A small binder facing this site has to satisfy several kinds of chemistry at once. Backbone groups on the target's strands need hydrogen-bond partners, greasy and aromatic loop residues favor being covered, and the charges scattered among them are costly to bury without compensation. The target was an immunity MXAN-0049 protein domain-containing protein from Ahrensia sp. R2A130, and the binder was a 63-residue miniprotein. All structures and binding effects described here were computed, not measured in a laboratory.

Target sequence: MAVASYEGVPVPVDIAPDTVRLTQGGKLYDSNIFVGVPLFSERFRQAVEDIEPGVHQFLPVKVIGVDGESYSEPWWSFNICQLVDSISPELGGVYKQEWEYLREEKYEKFTWNIKSGWLPGRVPEPDDSDPYNPYTMNPSKKLAVYKDRIAGRAAWIDSRLPRTFYSDALMARIEAEGMEGFYVVHHWKEI

Starting binder: MKIRIELENVKNPEEAAKYLLRQLLREFPDIKVEYDEDDPEEVADVFNDLASRYLGIPSISLQ

Computed backbone of the complex, before any changes:
């Protein structure tokens, strides 16, 4: 679960932290999705830049460990800086989520969202703790992604669906280098 | 082991809070909340409440 930039443009530097202080221990991975700073390793940055040089924003971040010592290796805040109209709403996997407008002029009347992949008999009962359940995905509700629109890209935000997408090329680099901290929450089909 | 962090050297913390709240509401479109985005104290309160409830993250400090 993470909060990322879904706008497909550089994050303004005056709202971006330049330092992360670890206050409770644990291993940093190649991908660490902290609220306010999507923190990534140098080898991840290189993988993205090898596939799509000069497209995305990588802001340097100083990392201070629990012991107060600075990490010597480079760390980066990664913000995806391209929108792609990559999905077909007609071929499924998405729906229009209507908003109830509490301050009518501040929000769109609807946003696109991914359909729940709940299987029959496995739908959790609604409760206060988890109104979203990404663990049960009906394969017939996969996103349909246009192959020709994503060719050559490492990462994008969909113009309709405010979600982060990584290409197969980027994922192959992640897997080949044994990078850690990446969670695939949805697979798609190419059309 | 769960990693906890603090964010430092945010030059415009009021705008950072507005930005983060806007991104959180985009990620969770079923959240229904009413607030005055021009009130920085309310924006910070709403963000920290929702982050605690939906992300399981304690309040973050923007400095």
């Amino acid at each position: 679960m993470a909060v990322a930039s879904y706008e497909g443009v550089p994050v303004p530097v005056d709202i971006a932290p330049d330092t992360v202080r670890l206050t409770q221990g644990g291993k940093l991975y190649d991908s660490n999705i902290f609220v306010g700073v999507p923190l990534f390793s140098e080898r991840f940055r290189q993988a993205v830049e090898d596939i799509e040089p000069g497209v995305h924003q990588f802001l340097p971040v100083k990392v201070i460990g629990v012991d107060g010592e600075s990490y010597s290796e480079p760390w980066w805040s990664f913000n995806i800086c391209q929108l792609v109209d990559s999905i077909s709403p007609e071929l499924g996997g998405v729906y229009k989520q209507e908003w109830e407008y509490l301050r009518e002029e501040k929000y769109e009347k609807f946003t696109w969202n991914i359909k729940s992949g709940w299987l029959p008999g496995r739908v959790p009962e609604p409760d206060d703790s988890d109104p979203y359940n990404p663990y049960t995905m009906n394969p017939s509700k996969k996103l349909a992604v246009y192959k020709d629109r994503i060719a050559g890209r490492a990462a994008w935000i969909d113009s309709r669906l405010p979600r982060t997408f990584y290409s197969d090329a980027l994922m192959a680099r992640i897997e080949a280098e044994g990078m850690e901290g990446f969670y695939v929450v949805h697979h798609w089909k190419e059309i | 082991m769960k990693i906890r962090i603090e964010l430092e050297n945010v030059k415009n913390p009021e705008e950072a809070a507005k930005y983060l709240l806007r991104q959180l509401l985009r990620e969770f479109p079923d959240i229904k909340v009413e607030y005055d985005e021009d009130d920085p104290e309310e924006v910070a309160d709403v963000f920290n409440d929702l982050a605690s409830r939906y992300l399981g993250i304690p309040s973050i400090s923007l400095q």

The starting binder could not be placed on the target with confidence. Each variant was built on, and compared with, the best design up to that point, called the parent sequence.

The outcome of E6R and A16T was a large predicted gain in binding. A defined pose emerged in which R6, on the binder's first strand, paired backbone to backbone with target R21 and rested against target T23. T16, in the first helix, hydrogen-bonded to the backbone of target I15, something alanine's methyl group cannot do. Neither substitution could be credited alone, and both entered the parent sequence.

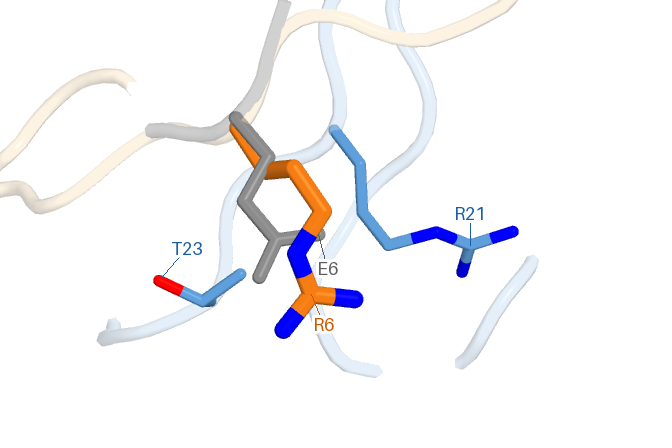
E6R beside target R21 and T23, with the old side chain gray, the new one orange and target residues blue. The close-ups each come from a single predicted structure, whose polar contacts are dashed; some don't hold up in repeat predictions, and the text doesn't count them.

Here's the takeaway for L20V, R26A and D30E: predicted binding deteriorated sharply. In the helix, R26 had formed a salt bridge with target E7 and lain against target I157, P162 and R163, whereas alanine made only a backbone bond to target T164. In the following loop, the longer E30 kept a bond to the backbone of target S116 but lost those to its side chain and to target G117. Position 20 made little contact either way, so the lost polar interactions were the likelier cause.

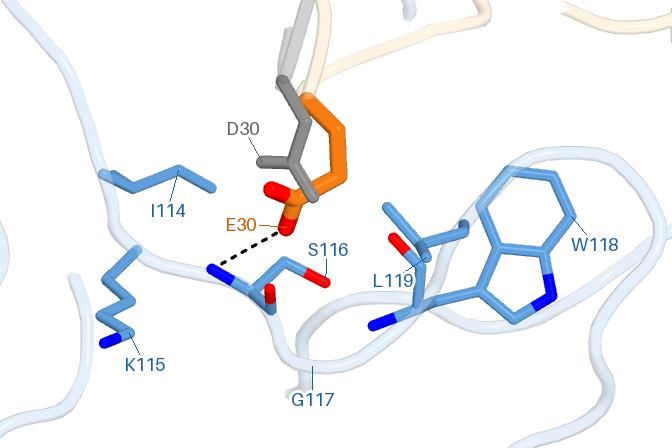
D30E beside the target loop from I114 to L119.

Introduced into the binder, R26L, D36I and L55W gave a predicted affinity that was severely compromised. Leucine covered much the same surface as R26 but could not pair with the charge of target E7. In the binder's loops, I36 gave up aspartate's salt bridge to target K106 and hydrogen bond to target Y107, while W55 lost leucine's contact with target V35 and P120. Added hydrophobicity apparently did not replace specific partners.

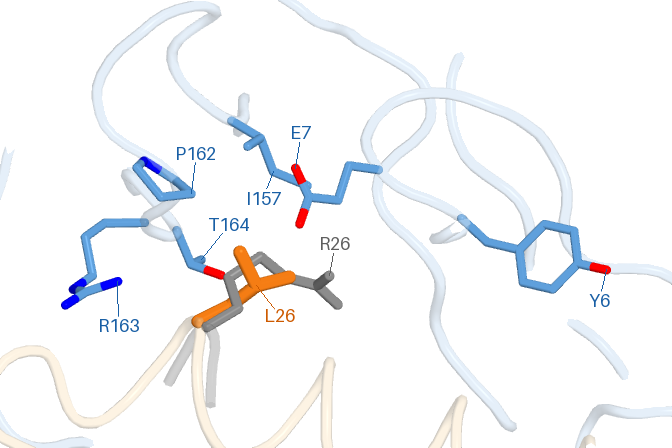
R26L among target Y6, E7, I157 and P162 to T164.

The outcome of D30F, E34K and E37Y was a large loss of predicted binding. F30 lay against target W118, L119 and P120 but lacked aspartate's hydrogen bonds. Further along the loop, K34 kept contact with target W99 but not Y101, and Y37 traded bonds to target S5 and Y107 for contact with target A4. Nonpolar contact again seemed a poor exchange for hydrogen bonds.

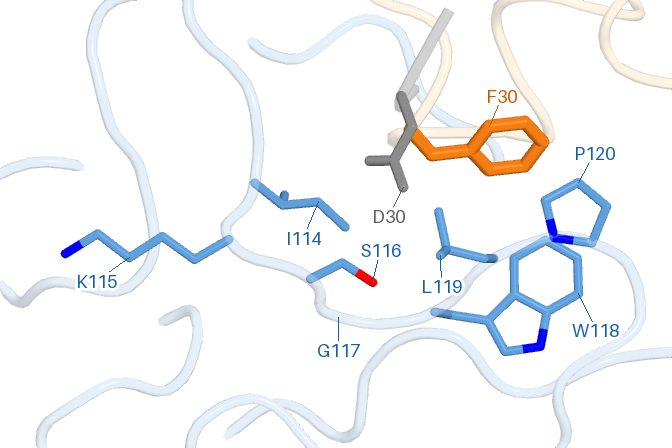
D30F beside target residues I114 to P120.

For Y19Q, Q23E and Y35M, the takeaway was that predicted binding deteriorated greatly, leaving no reliable pose. Y19 had extended from the helix to target Y6, V11, I15, P17 and P38 and hydrogen-bonded to target N79. Q23 had touched target P38, while Y35, in a loop, had only grazed the target. Losing the well-seated ring was a plausible cause, as was putting a charge beside a nonpolar surface.

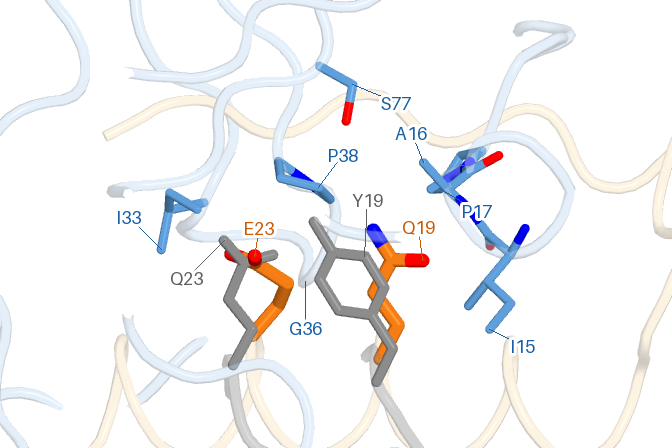
Y19Q and Q23E laid onto the earlier design's pose, near target I15 to P17, I33, G36, P38 and S77.

Once in the binder, R6E, Q23M and K32Q gave a predicted affinity that was improved. Restoring glutamate at position 6 preserved the strand contacts, so those did not require arginine. M23 extended glutamine's contact with target P38 to target I33 and G36, as might be expected of a flexible, nonpolar side chain. In the loop, Q32 kept lysine's hydrogen bond to target Y95 and added one to target Q97, though it no longer touched target W99. The substitutions' separate contributions were unknown, and all were carried into the parent sequence.

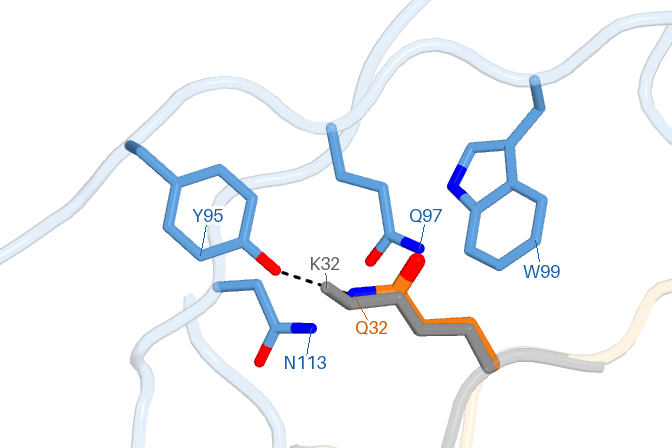
K32Q with target Y95, Q97, W99 and N113.

The outcome of I3Q, Y54L and P58V was a steep drop in predicted binding. Near the binder's N terminus, Q3 exchanged packing against target Y29 and F34 for a bond to the backbone of target K27. In the C-terminal loop, L54 kept target P120 but lost L119, and V58 lost proline's contact with target V37. Thinning these nonpolar contacts together may have been costly.

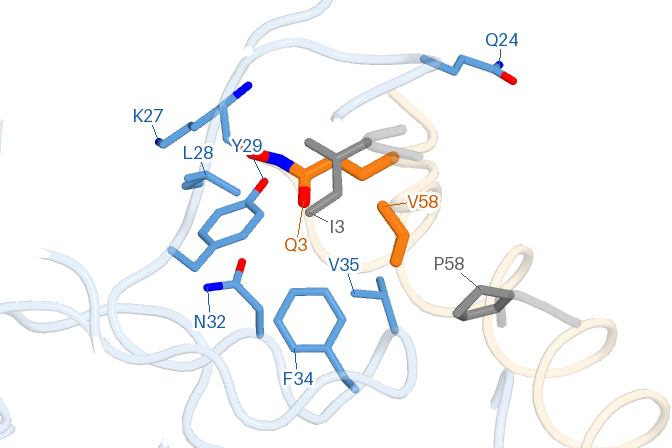
I3Q and P58V near target Q24, K27 to Y29, N32, F34 and V35.

Here's the takeaway for K2R, E8T and M23K: modelled binding deteriorated markedly. Position 2 kept its backbone bond to target Q24. T8, just past the strand, still paired with target T19 but lost glutamate's salt bridge to target R21. K23 found hydrogen bonds to target N79 and the F78 backbone while leaving target I33 and G36. These new bonds apparently did not offset the lost packing and charge pairing.

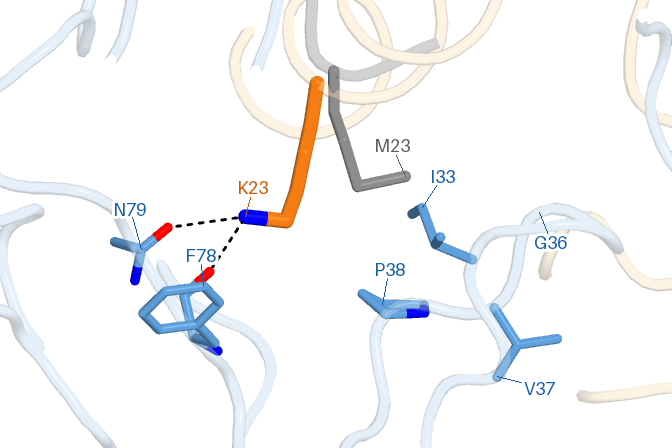
M23K among target I33, G36 to P38, F78 and N79.

Introduced together, L25F and P29L left the predicted affinity badly compromised. In the helix, F25 lost leucine's backbone bond to target R163. Just beyond it, L29 reached target V185 and bonded to target R163, but lost proline's contact with target S116 and backbone bond to target N113. Proline's ring restricts the backbone, so it may have been holding this loop in a useful shape.

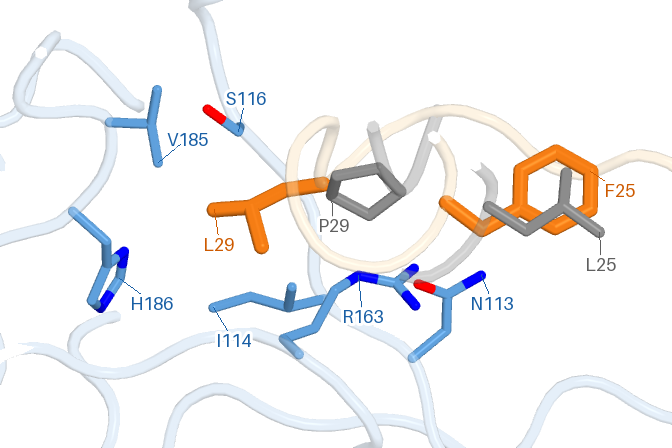
P29L and L25F near target N113, I114, S116, R163, V185 and H186.

The outcome of P29D and P58A was a large computed loss of binding. D29 gained a salt bridge with target R163 but lost proline's contacts with target N113 and I114, and A58 no longer rested on target V37. An attractive charge pair did not rescue the variant, consistent with one or both prolines serving a structural role.

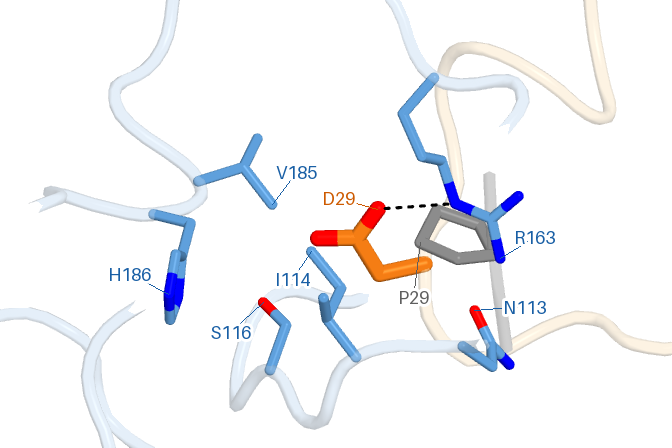
P29D near target N113, I114, S116, R163, V185 and H186.

The takeaway for R22Y, R26H and E34R was that predicted binding deteriorated heavily. Both helix arginines had formed salt bridges with target E7. Y22 instead lay against target V3, S5 and Y6, while H26 touched target Y6 and P162 and lost the bond to target T164. R34 turned a like-charge encounter with target E100 into a salt bridge but left target W99. Abandoning target E7 probably outweighed any benefit there.

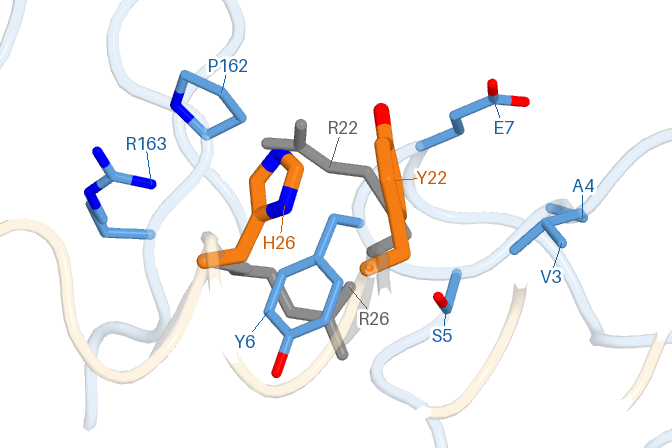
R26H and R22Y with target V3 to E7, P162 and R163.

In the binder, I3V and I57S gave a predicted affinity that was essentially conserved. V3 touched target V35 in place of Y29 and F34, while S57 gave up isoleucine's packing on target V35 and P120. Binder I5 also picked up target V35, so neighbors may have compensated. The parent sequence was retained.

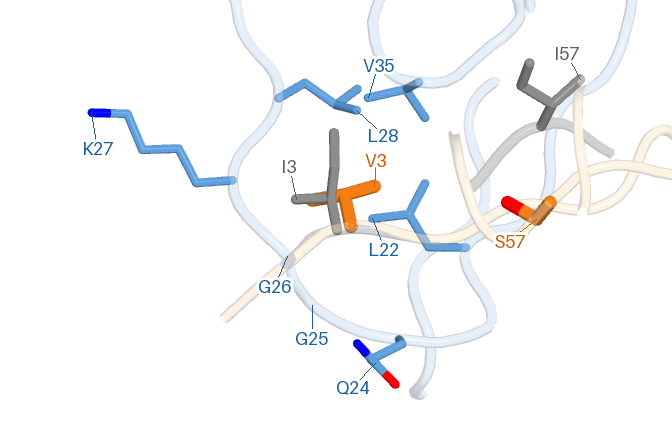
I3V and I57S near target L22, Q24 to L28 and V35.

The outcome of D30E and I31M was a major loss of predicted binding. E30 still bonded to target S116 but not G117, and M31 lost isoleucine's hold on target P120. Nearby, binder F28 came away from target L119 and P120. The longer side chains may have disturbed the fit between the binder's loop and the target's.

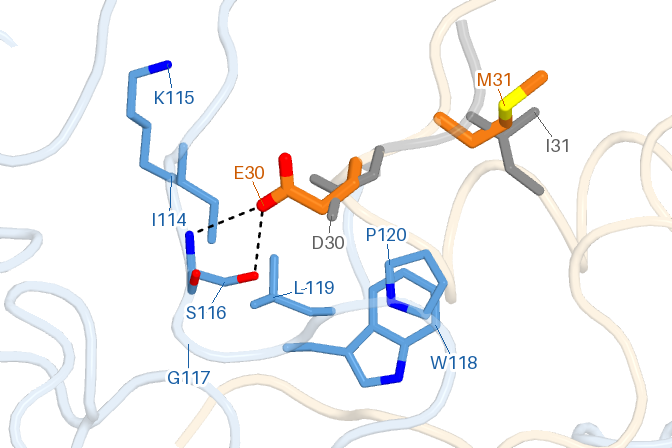
D30E and I31M beside target I114 to P120.

Here's the takeaway for E6Y and F28W: predicted binding deteriorated. Y6 kept the same strand contacts as glutamate. W28, just after the helix, stayed on target W118, L119 and P120 and gained F34, but lost phenylalanine's contacts with target I33 and Y183. The larger ring's altered fit was the likelier explanation.

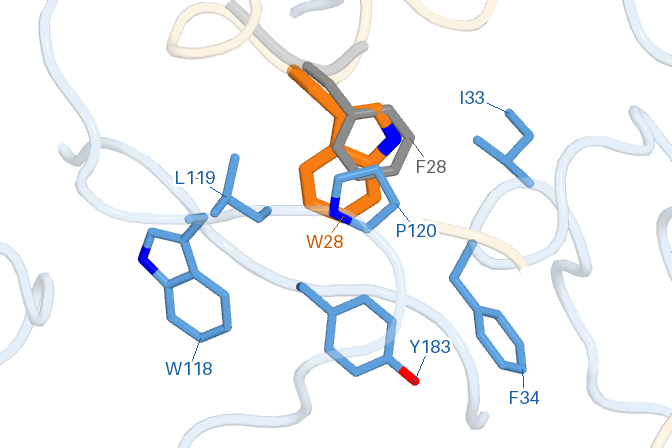
F28W among target I33, F34, W118 to P120 and Y183.

Introduced into the binder, E6P and E8F gave a severely compromised predicted affinity and no trustworthy pose. Both positions had paired with the target's strand, at R21 and T19 respectively. Proline has no backbone NH to donate and suits strands poorly, so it probably broke that pairing, while phenylalanine could not replace E8's salt bridge to target R21.

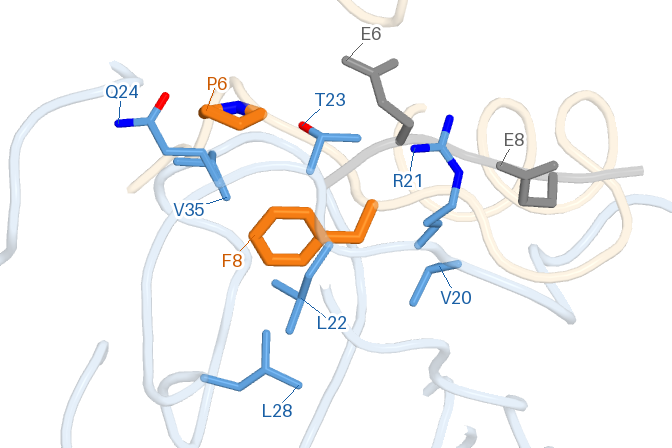
E8F and E6P laid onto the earlier design's pose, near target V20 to Q24, L28 and V35.

The outcome of D30E, E34P and I57D was a large predicted loss of binding. E30 touched target K115 and, of aspartate's hydrogen bonds, kept only that to the target S116 backbone. P34 lay against target W99, Y101 and L102 but lost the bond to target E100, and D57 made no lasting contact. Since a variant with serine at position 57 had held steady, lost packing there seemed less suspect than the new charge or the other substitutions.

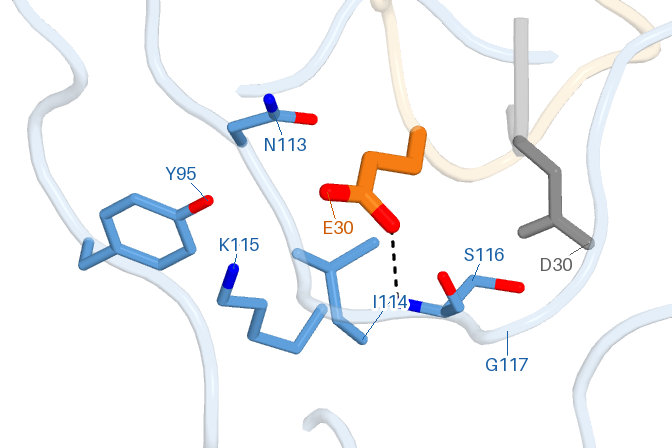
D30E, with the old binder laid onto the new pose, near target Y95 and N113 to G117.

The best design overall was the R6E, Q23M and K32Q variant. It differed from the start by A16T, Q23M and K32Q and was predicted to bind far better, with a confidently modelled interface.

Final binder: MKIRIELENVKNPEETAKYLLRMLLREFPDIQVEYDEDDPEEVADVFNDLASRYLGIPSISLQ

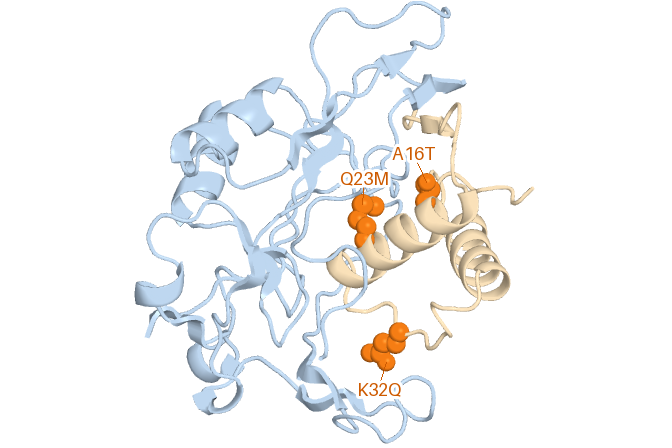
The final complex, with the target pale blue, the binder pale orange and side chains that differ from the start as orange spheres.

Because substitutions always came in groups, preferences at single positions remain inferences. The predictions favored a binder strand paired with target T19 to Q24, with nonpolar I5 packed alongside and acidic E8 facing target R21. Position 6 accepted either charge, but proline there is best avoided. In the helix, they favored a hydroxyl at 16 for the target I15 backbone, tyrosine at 19, a flexible nonpolar residue rather than a charge at 23, and arginines at 22 and 26 for target E7.

In the following loop, they favored phenylalanine at 28, proline at 29, the short acid aspartate at 30 for target S116 and G117, isoleucine at 31, and a neutral amide at 32 for target Y95 and Q97. Positions 3 and 57 tolerated smaller, uncharged residues. Elsewhere, the predictions argued against lengthening side chains that already fitted, removing the loop prolines, or trading established polar partners for hydrophobic bulk.